# A nanobody at a helix and its flanking loops on adenosylcobinamide kinase

A glutamate on a helix, surrounded by aromatic side chains, marked this site on adenosylcobinamide kinase from Anoxybacillus. The binder was a 113-residue nanobody, numbered sequentially along its chain rather than by an antibody convention.

Target sequence: MHFVSGGAFQGKRKWVNAYYSLTHTPHVWHCAYEQPFSFPNGHEHATIVVLEGIEQWIREYFFPYTTREKEAIMSYMYAWERWEKEGERTVIWIGCDISQGIVPIDAHERAWRDAVGWTYQQLARICNRVDYIWCGMHEQIK

Starting nanobody: DVQLVESGGGLVQPGGSLRLSCAASESILRSFAPAWYRQGPGEQRELVAVISRRGKIHYADSVKGRFTISRDNAKNMVYLLMSNLRPEDTAVYYCNRYEFGPWGQGTQVTVSS

The predicted pose of the binder on its target:
């Protein structure tokens, strides 16, 4: 799998589209602002799946981020890895870097920030490639 | 974990309406993304509707425009208002946390033609 990270509005979506030539390639794009997270099933006809906004899915569906929720997050990521390995498929994760700026005062926002940080560490270990997007530029860090 | 109890199922005519209810513990509903699922005879369980923790709503295409999910945090209740019911809506309906088990007994909805 490929993990693409970077700050908000840094051009992550645009970079992924260009890198994979997605305007000319069959793909499915799951956006956390449009739909809930979903597991792989028999419905994907494209060989490329983009999973955008994992930090938002964590915020909305995995509170309070305890052992049970962390196990569910891992199960979710492994399900997509297995789907990729079972065929000639590509899974691309896009996650916003929310660790920049001051530490939030609200305990729920701190817990979310910590859960995203933990998740990104796991995702970086699982993925074969990791890129960071900054100001429309990229750096391959894995 | 949290117990969620479904109620309000029954027999209804095609084109009719029905409201399902789901009772949860007060301390848990604010932490949850509650969802309604259904399972028809010989079918797989499918998502009907979900409210995210912060209130974003998603419907399955098969029910969009006919069903309404809502939440009353003060009463610790989740509802599914079903309108313009069809025979294909006949199923056992389940309320649960989105993508978490285990499943309860559900409530039977039968749309008689």
């Amino acid at each position: 799998m490929h993990f693409v990270s970077g700050g908000a509005f840094q051009g992550k979506r645009k970079w992924v589209n260009a890198y994979y030539s997605l305007t000319h390639t069959p793909h499915v794009w799951h956006c956390a602002y449009e739909q809930p997270f979903s597991f792989p099933n028999g419905h994907e006809h494209a060989t490329i799946v983009v999973l955008e906004g994992i930090e938002q899915w964590i915020r909305e569906y995995f509170f309070p981020y305890t052992t049970r929720e962390k196990e569910a997050i891992m199960s979710y990521m492994y399900a997509w890895e297995r789907w990729e390995k079972e065929g000639e498929r590509t899974v691309i994760w896009i996650g916003c870097d929310i660790s920049q700026g001051i530490v939030p005062i609200d305990a729920h926002e701190r817990a979310w920030r910590d859960a995203v940080g933990w998740t990104y560490q796991q995702l970086a270990r699982i993925c074969n490639r990791v890129d960071y997007i900054w100001c429309g530029m990229h750096e391959q860090i894995k | 974990d949290v117990q969620l109890v479904e109620s309000g199922g029954g027999l209804v005519q095609p084109g009719g309406s029905l409201r399902l209810s789901c009772a949860a513990s007060e301390s848990i509903l604010r932490s949850f993304a509650p969802a309604w699922y259904r399972q028809g005879p010989g079918e797989q369980r499918e998502l009907v509707a979900v409210i995210s923790r912060r209130g974003k709503i998603h419907y399955a295409d098969s029910v969009k425009g006919r069903f309404t999910i809502s939440r009353d945090n003060a009463k610790n209740m989740v509802y599914l208002l079903m309108s313009n019911l069809r025979p294909e809506d006949t199923a056992v309906y389940y309320c649960n946390r989105y993508e978490f088990g285990p499943w309860g007994q559900g409530t039977q909805v039968t749309v008689s033609s």

All structures and outcomes here were computed, with predicted interface quality standing in for any assay.

The target's glutamate, E60, faced the nanobody's CDR2. CDR1 lay against the target's Y61 and F63, while CDR3 stretched from the P36–F39 loop to the helix bearing R68, E69 and A72. Each step mutated the baseline, the best design up to that point.

## The glutamate and its aromatic neighbours

For R53→I, binding was expected to be on par with the starting design, which remained the baseline. In CDR2, the binder's R53 had hydrogen-bonded to the backbone of target R59, at the price of bringing like charges together. Isoleucine gave up both features, kept the main-chain bond to target E60 and added contact with target Y61. The gains and losses may have cancelled.

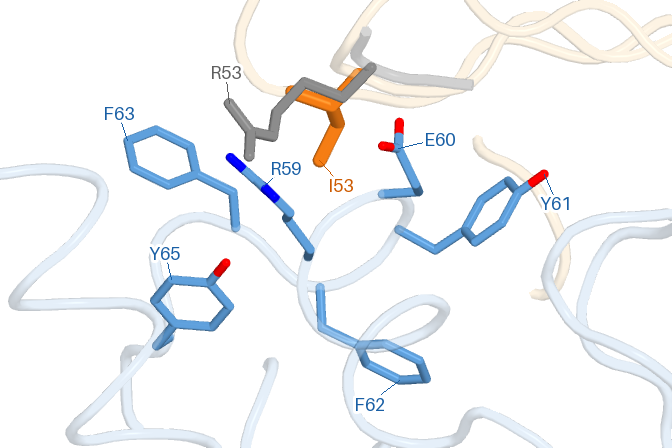
R53→I near target R59, E60, Y61 and F63, with the old side chain gray, the new one orange and target residues blue. Throughout, dashed lines are the polar contacts of just the one model drawn; the text counts only contacts that most of the models share.

With A33→V + Y98→F, the modelled hold on the target loosened, and the pair was dropped. Valine in CDR1 touched target Y61 as alanine had. Phenylalanine in CDR3 still lay against target P36, F37 and Y61, but had no hydroxyl to bond with the F37 backbone. That loss was a plausible cause, although the binder's R97 also lost its bond to the target's F63 backbone.

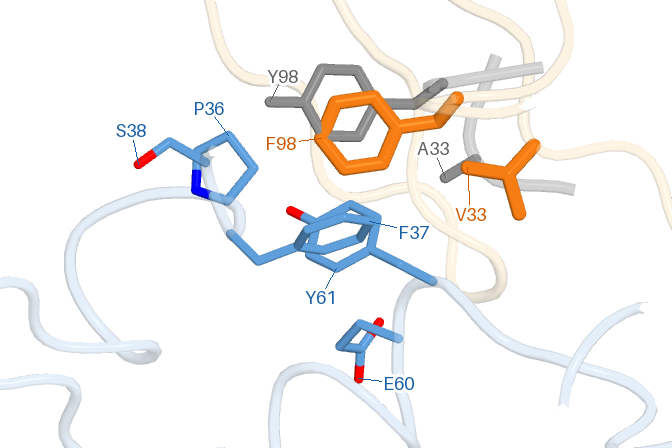
A33→V + Y98→F beside target P36, F37 and Y61.

S31→Y + K56→R rendered the nanobody a more potent binder in prediction, and this became the baseline. Tyrosine in CDR1 met target F63 with a ring in place of a small polar group. Arginine in CDR2 settled against target Y33, which lysine had only grazed. Broader contact with either ring may have helped, despite a lost salt bridge between binder D1 and target R68.

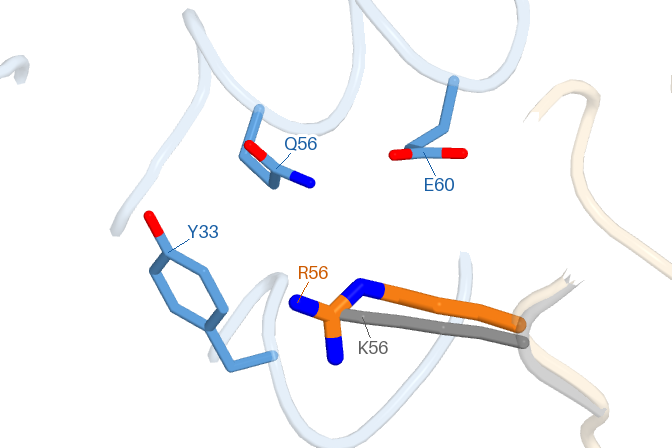
K56→R near target Y33, Q56 and E60.

## The two helices and the P36 loop

In the case of R54→K + F100→P, predicted affinity fell sharply, with no reliable bound arrangement, and the baseline stood. The binder's R54 had formed a salt bridge with target E60, and its F100 had nestled among target F62, R68 and A72. Lysine preserved the charge, whereas proline removed the aromatic ring and constrained the CDR3 backbone, making it the likelier, though unproven, culprit.

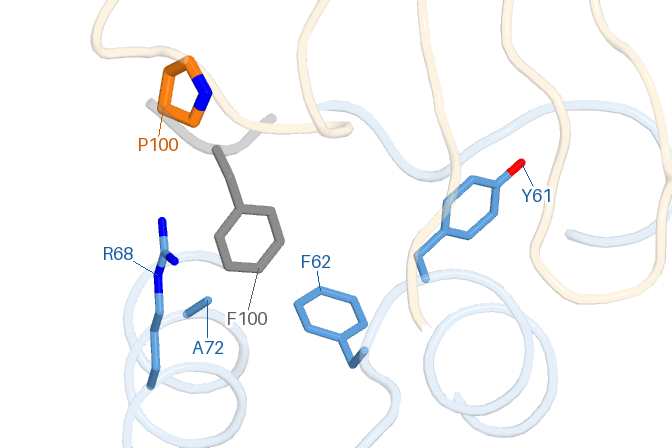
F100→P laid onto the earlier pose, with target F62, R68 and A72.

For S52→G + H58→L, expected binding was far weaker, and the variant was set aside. The binder's S52 had hydrogen-bonded to target E60 and touched Y61, while its H58 rested on target P36. Glycine may have left a gap or made CDR2 too flexible, and leucine replaced a flat ring with a branched chain. No dependable complex emerged to distinguish these effects.

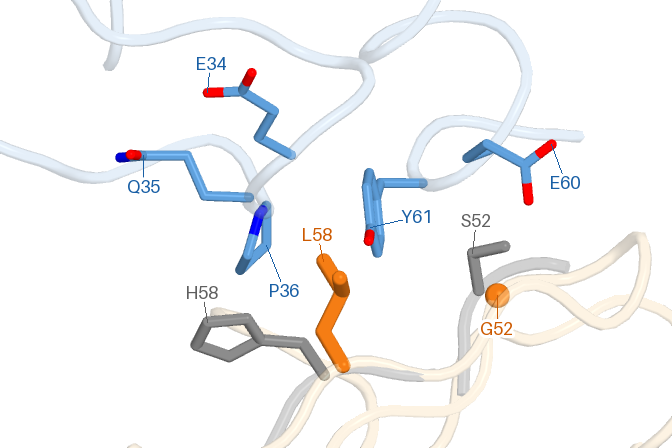
S52→G + H58→L near target P36, E60 and Y61.

With H58→R + R97→K, the computed grip slackened greatly and the placement became uncertain, so neither was kept. The binder's R97 had linked the target's F63 backbone to the E69 carboxylate. An arginine's guanidinium can serve such separate partners more readily than lysine's amine, although the long, charged newcomer at binder position 58, previously against target P36, could also have been responsible.

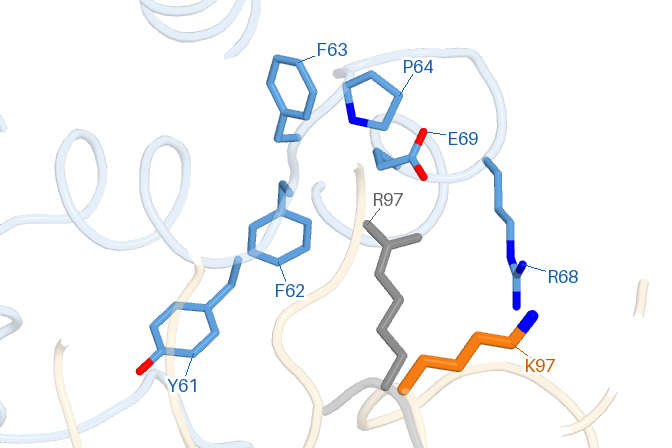
R97→K laid onto the earlier pose, with target F63, R68 and E69.

Y31→R + Y98→N left the nanobody much less potent in prediction, without a credible docking, and was discarded. The binder lost its rings against target F63 and against target P36, F37 and Y61. Asparagine can donate a hydrogen bond, but was probably too short and polar to cover the latter patch.

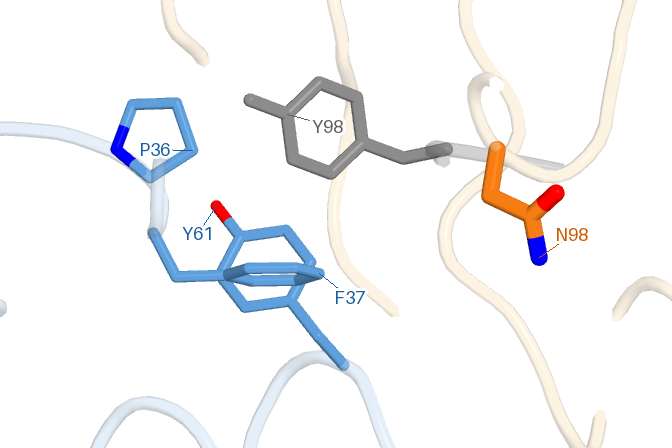
Y98→N laid onto the earlier pose, with target P36, F37 and Y61.

## Around the F62–F63 turn

In the case of R53→V + R56→K, predicted affinity decreased, leaving the baseline unchanged. Valine kept contact with target E60 and F63 but lost the bond to the R59 backbone. Lysine traded packing against target Y33 for a bond to its backbone. Since isoleucine had been tolerated at binder position 53, the reversal at 56 was suspect, though valine's smaller size could also have mattered.

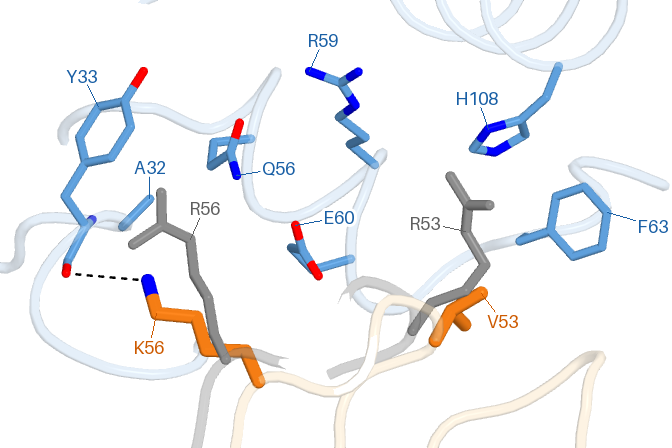
R53→V + R56→K near target Y33, R59, E60 and F63.

For A33→Y + F100→W, binding was expected to be far weaker, and the pair was rejected. Both mutations enlarged binder side chains already in contact, one with target Y61 and the other with target F62, R68 and A72. Crowding was a reasonable inference, but the complex was too uncertain to locate a clash.

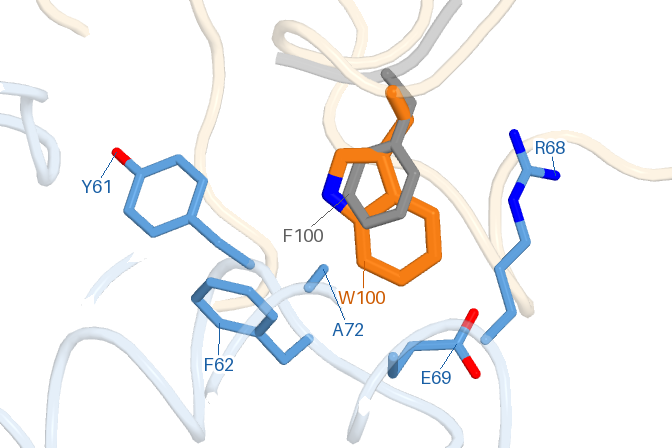
F100→W laid onto the earlier pose, with target F62, R68 and A72.

With Y31→F + R53→E, the modelled hold loosened drastically, leaving no trustworthy complex, and the baseline stayed. Phenylalanine retained the ring that had met target F63, lacking only the hydroxyl. Glutamate reversed the charge of a binder residue lying against target E60, so repulsion seemed the more likely explanation, even with the target's positive R59 nearby.

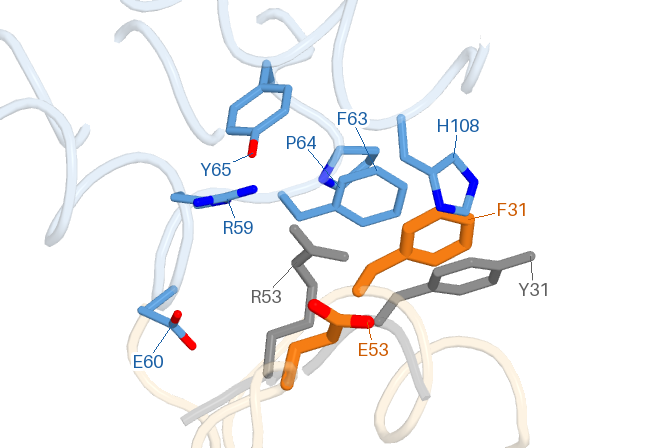
Y31→F + R53→E laid onto the earlier pose, with target R59, E60 and F63.

## CDR2 against E60

S52→N + R56→K made the nanobody far less potent in prediction and was not retained. Asparagine lost serine's hydrogen bond to target E60 and its contact with Y61, while lysine left target Y33 for a salt bridge with E34. The nanobody shifted, and its R53 lost contact with target F63 and its bonds to the R59 and E60 backbones. Binder position 52 may have had too little room for an amide.

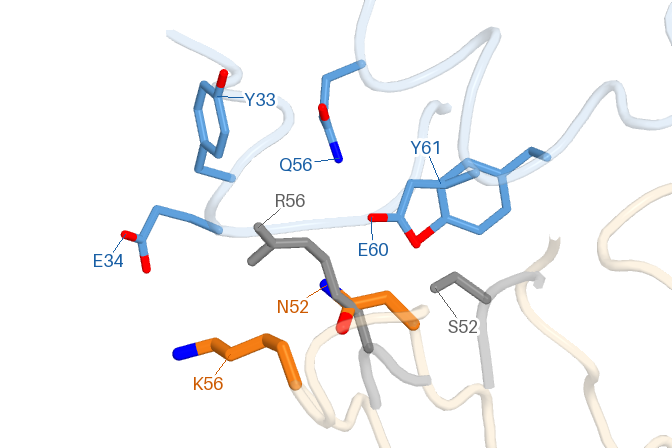
S52→N + R56→K near target Y33, E34, E60 and Y61.

In the case of P34→I + R54→F, predicted affinity increased, and both entered the baseline. Phenylalanine lay against target R59 and E60 without arginine's positive charge beside R59. The old salt bridge disappeared, but the binder's R56 now paired with target E60, perhaps preserving the attraction with less repulsion. Binder position 34 in CDR1 made no lasting target contact in either form, so any contribution from it was presumably indirect.

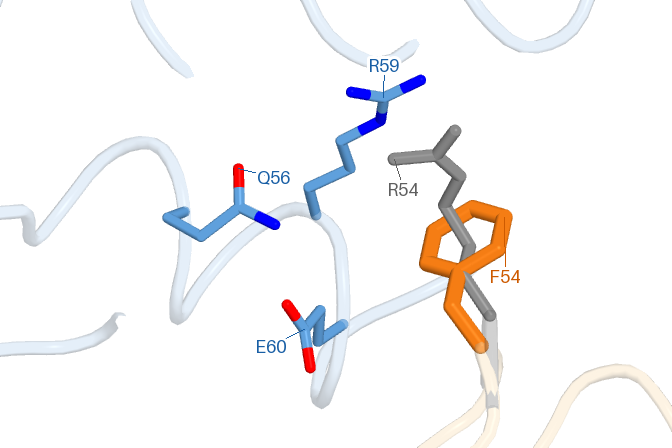
R54→F beside target Q56, R59 and E60.

For S52→A, binding was expected to be stronger, and the mutation was carried forward. Alanine gave up the hydrogen bond to target E60 but stayed against E60 and Y61, and the binder's R53 gained a bond to target Y65. The serine hydroxyl was thus dispensable in this setting. A methyl group may have offered the snug fit that glycine and asparagine lacked.

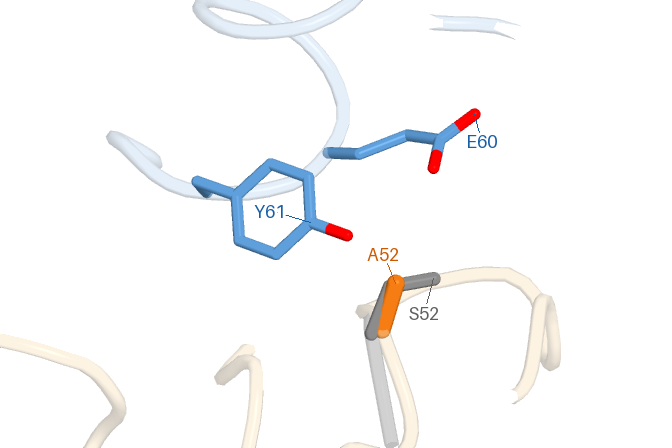
S52→A beside target E60 and Y61.

## The loops on either side of Y61

With Y31→L + Y98→E, the computed hold weakened severely, with no convincing placement, and the pair was dropped. The binder's Y31 had by now been touching target H108 as well as F63, and leucine offered less reach. Glutamate brought a charge to the largely nonpolar patch of target P36, F37 and Y61, where shedding water would probably be costly.

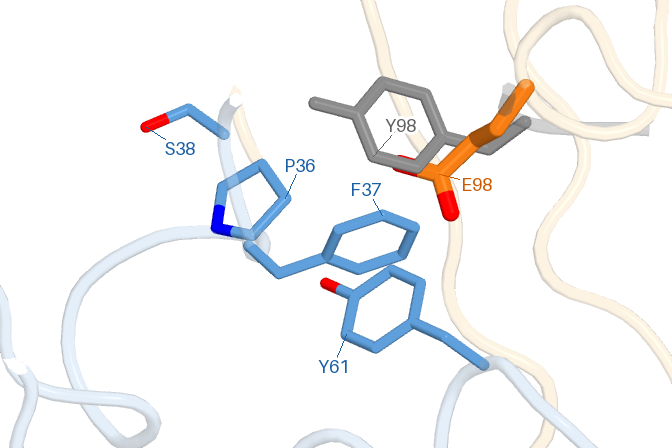
Y98→E laid onto the earlier pose, with target P36, F37 and Y61.

R97→G rendered the nanobody much less potent in prediction, and the baseline was kept. Glycine could supply neither the salt bridge to target E69 nor the side-chain bond to the F63 backbone, and no reliable complex formed in the model. As a lone mutation, it implicated the binder's R97 as an anchor despite the target's nearby R68, though added flexibility may have contributed.

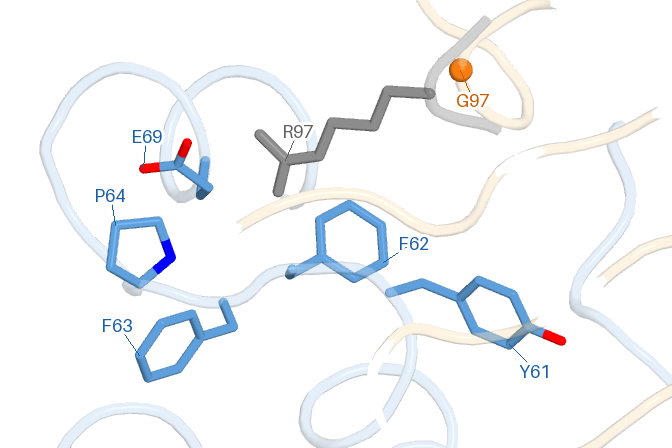
R97→G laid onto the earlier pose, with target F63 and E69.

In the case of R53→K, predicted affinity decreased, and arginine stayed. Lysine kept the charge, the main-chain bond to target E60 and the packing on E60 and F63, but lost the bonds to target Y65 and the R59 backbone. Hydrogen-bond geometry therefore seemed to matter more than charge. The earlier tolerance of isoleucine had come in a design without the Y65 bond.

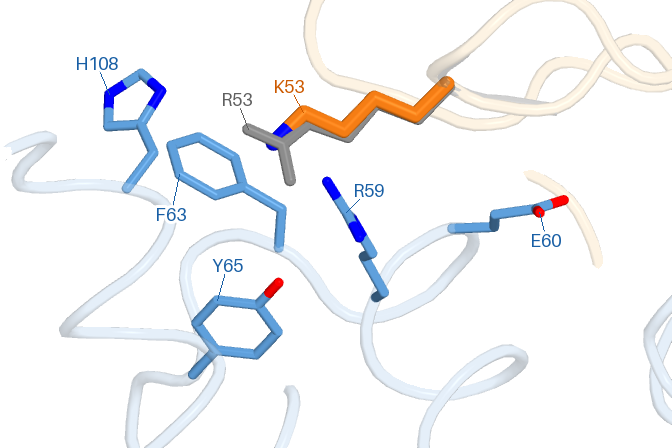
R53→K near target R59, E60, F63 and Y65.

## The assembled interface

The best design carried S31→Y + P34→I + S52→A + R54→F + K56→R. Its interface was confidently modelled, and its predicted binding was far stronger than at the start.

Final nanobody: DVQLVESGGGLVQPGGSLRLSCAASESILRYFAIAWYRQGPGEQRELVAVIARFGRIHYADSVKGRFTISRDNAKNMVYLLMSNLRPEDTAVYYCNRYEFGPWGQGTQVTVSS

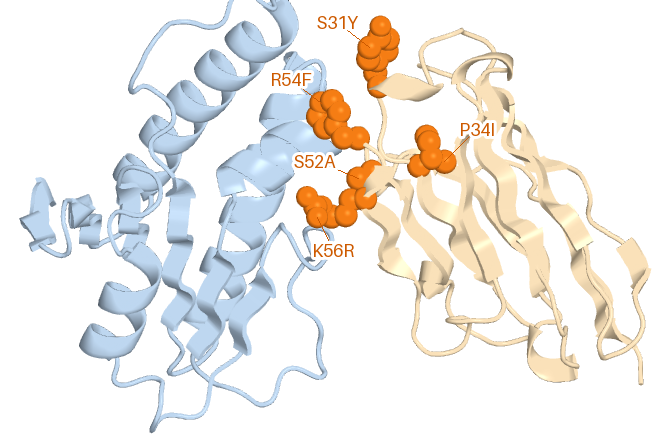
The final complex, with the target pale blue, the binder pale orange and side chains that differ from the start as orange spheres.

The predictions favored a CDR3 with arginine at 97 reaching target E69 and the F63 backbone, tyrosine at 98 covering target P36, F37 and Y61, and phenylalanine at 100 against target F62, R68 and A72. In CDR2 they favored alanine at 52, arginine at 53 bonding to target R59 and Y65, phenylalanine at 54 against target R59, and arginine at 56 between target Y33 and E60. The binder's Y31 on target F63 and H108, A33 on target Y61 and H58 on target P36 completed the fit.

They disfavored lysine in place of the binder's arginines at 53, 56 and 97, extra bulk at 33, 52 or 100, glycine at 52 or 97, proline at 100, acids at 53 or 98, and loss of the ring or hydroxyl at 98. Only positions 52, 53 and 97 were mutated alone, so the other preferences remained inferences from paired mutations.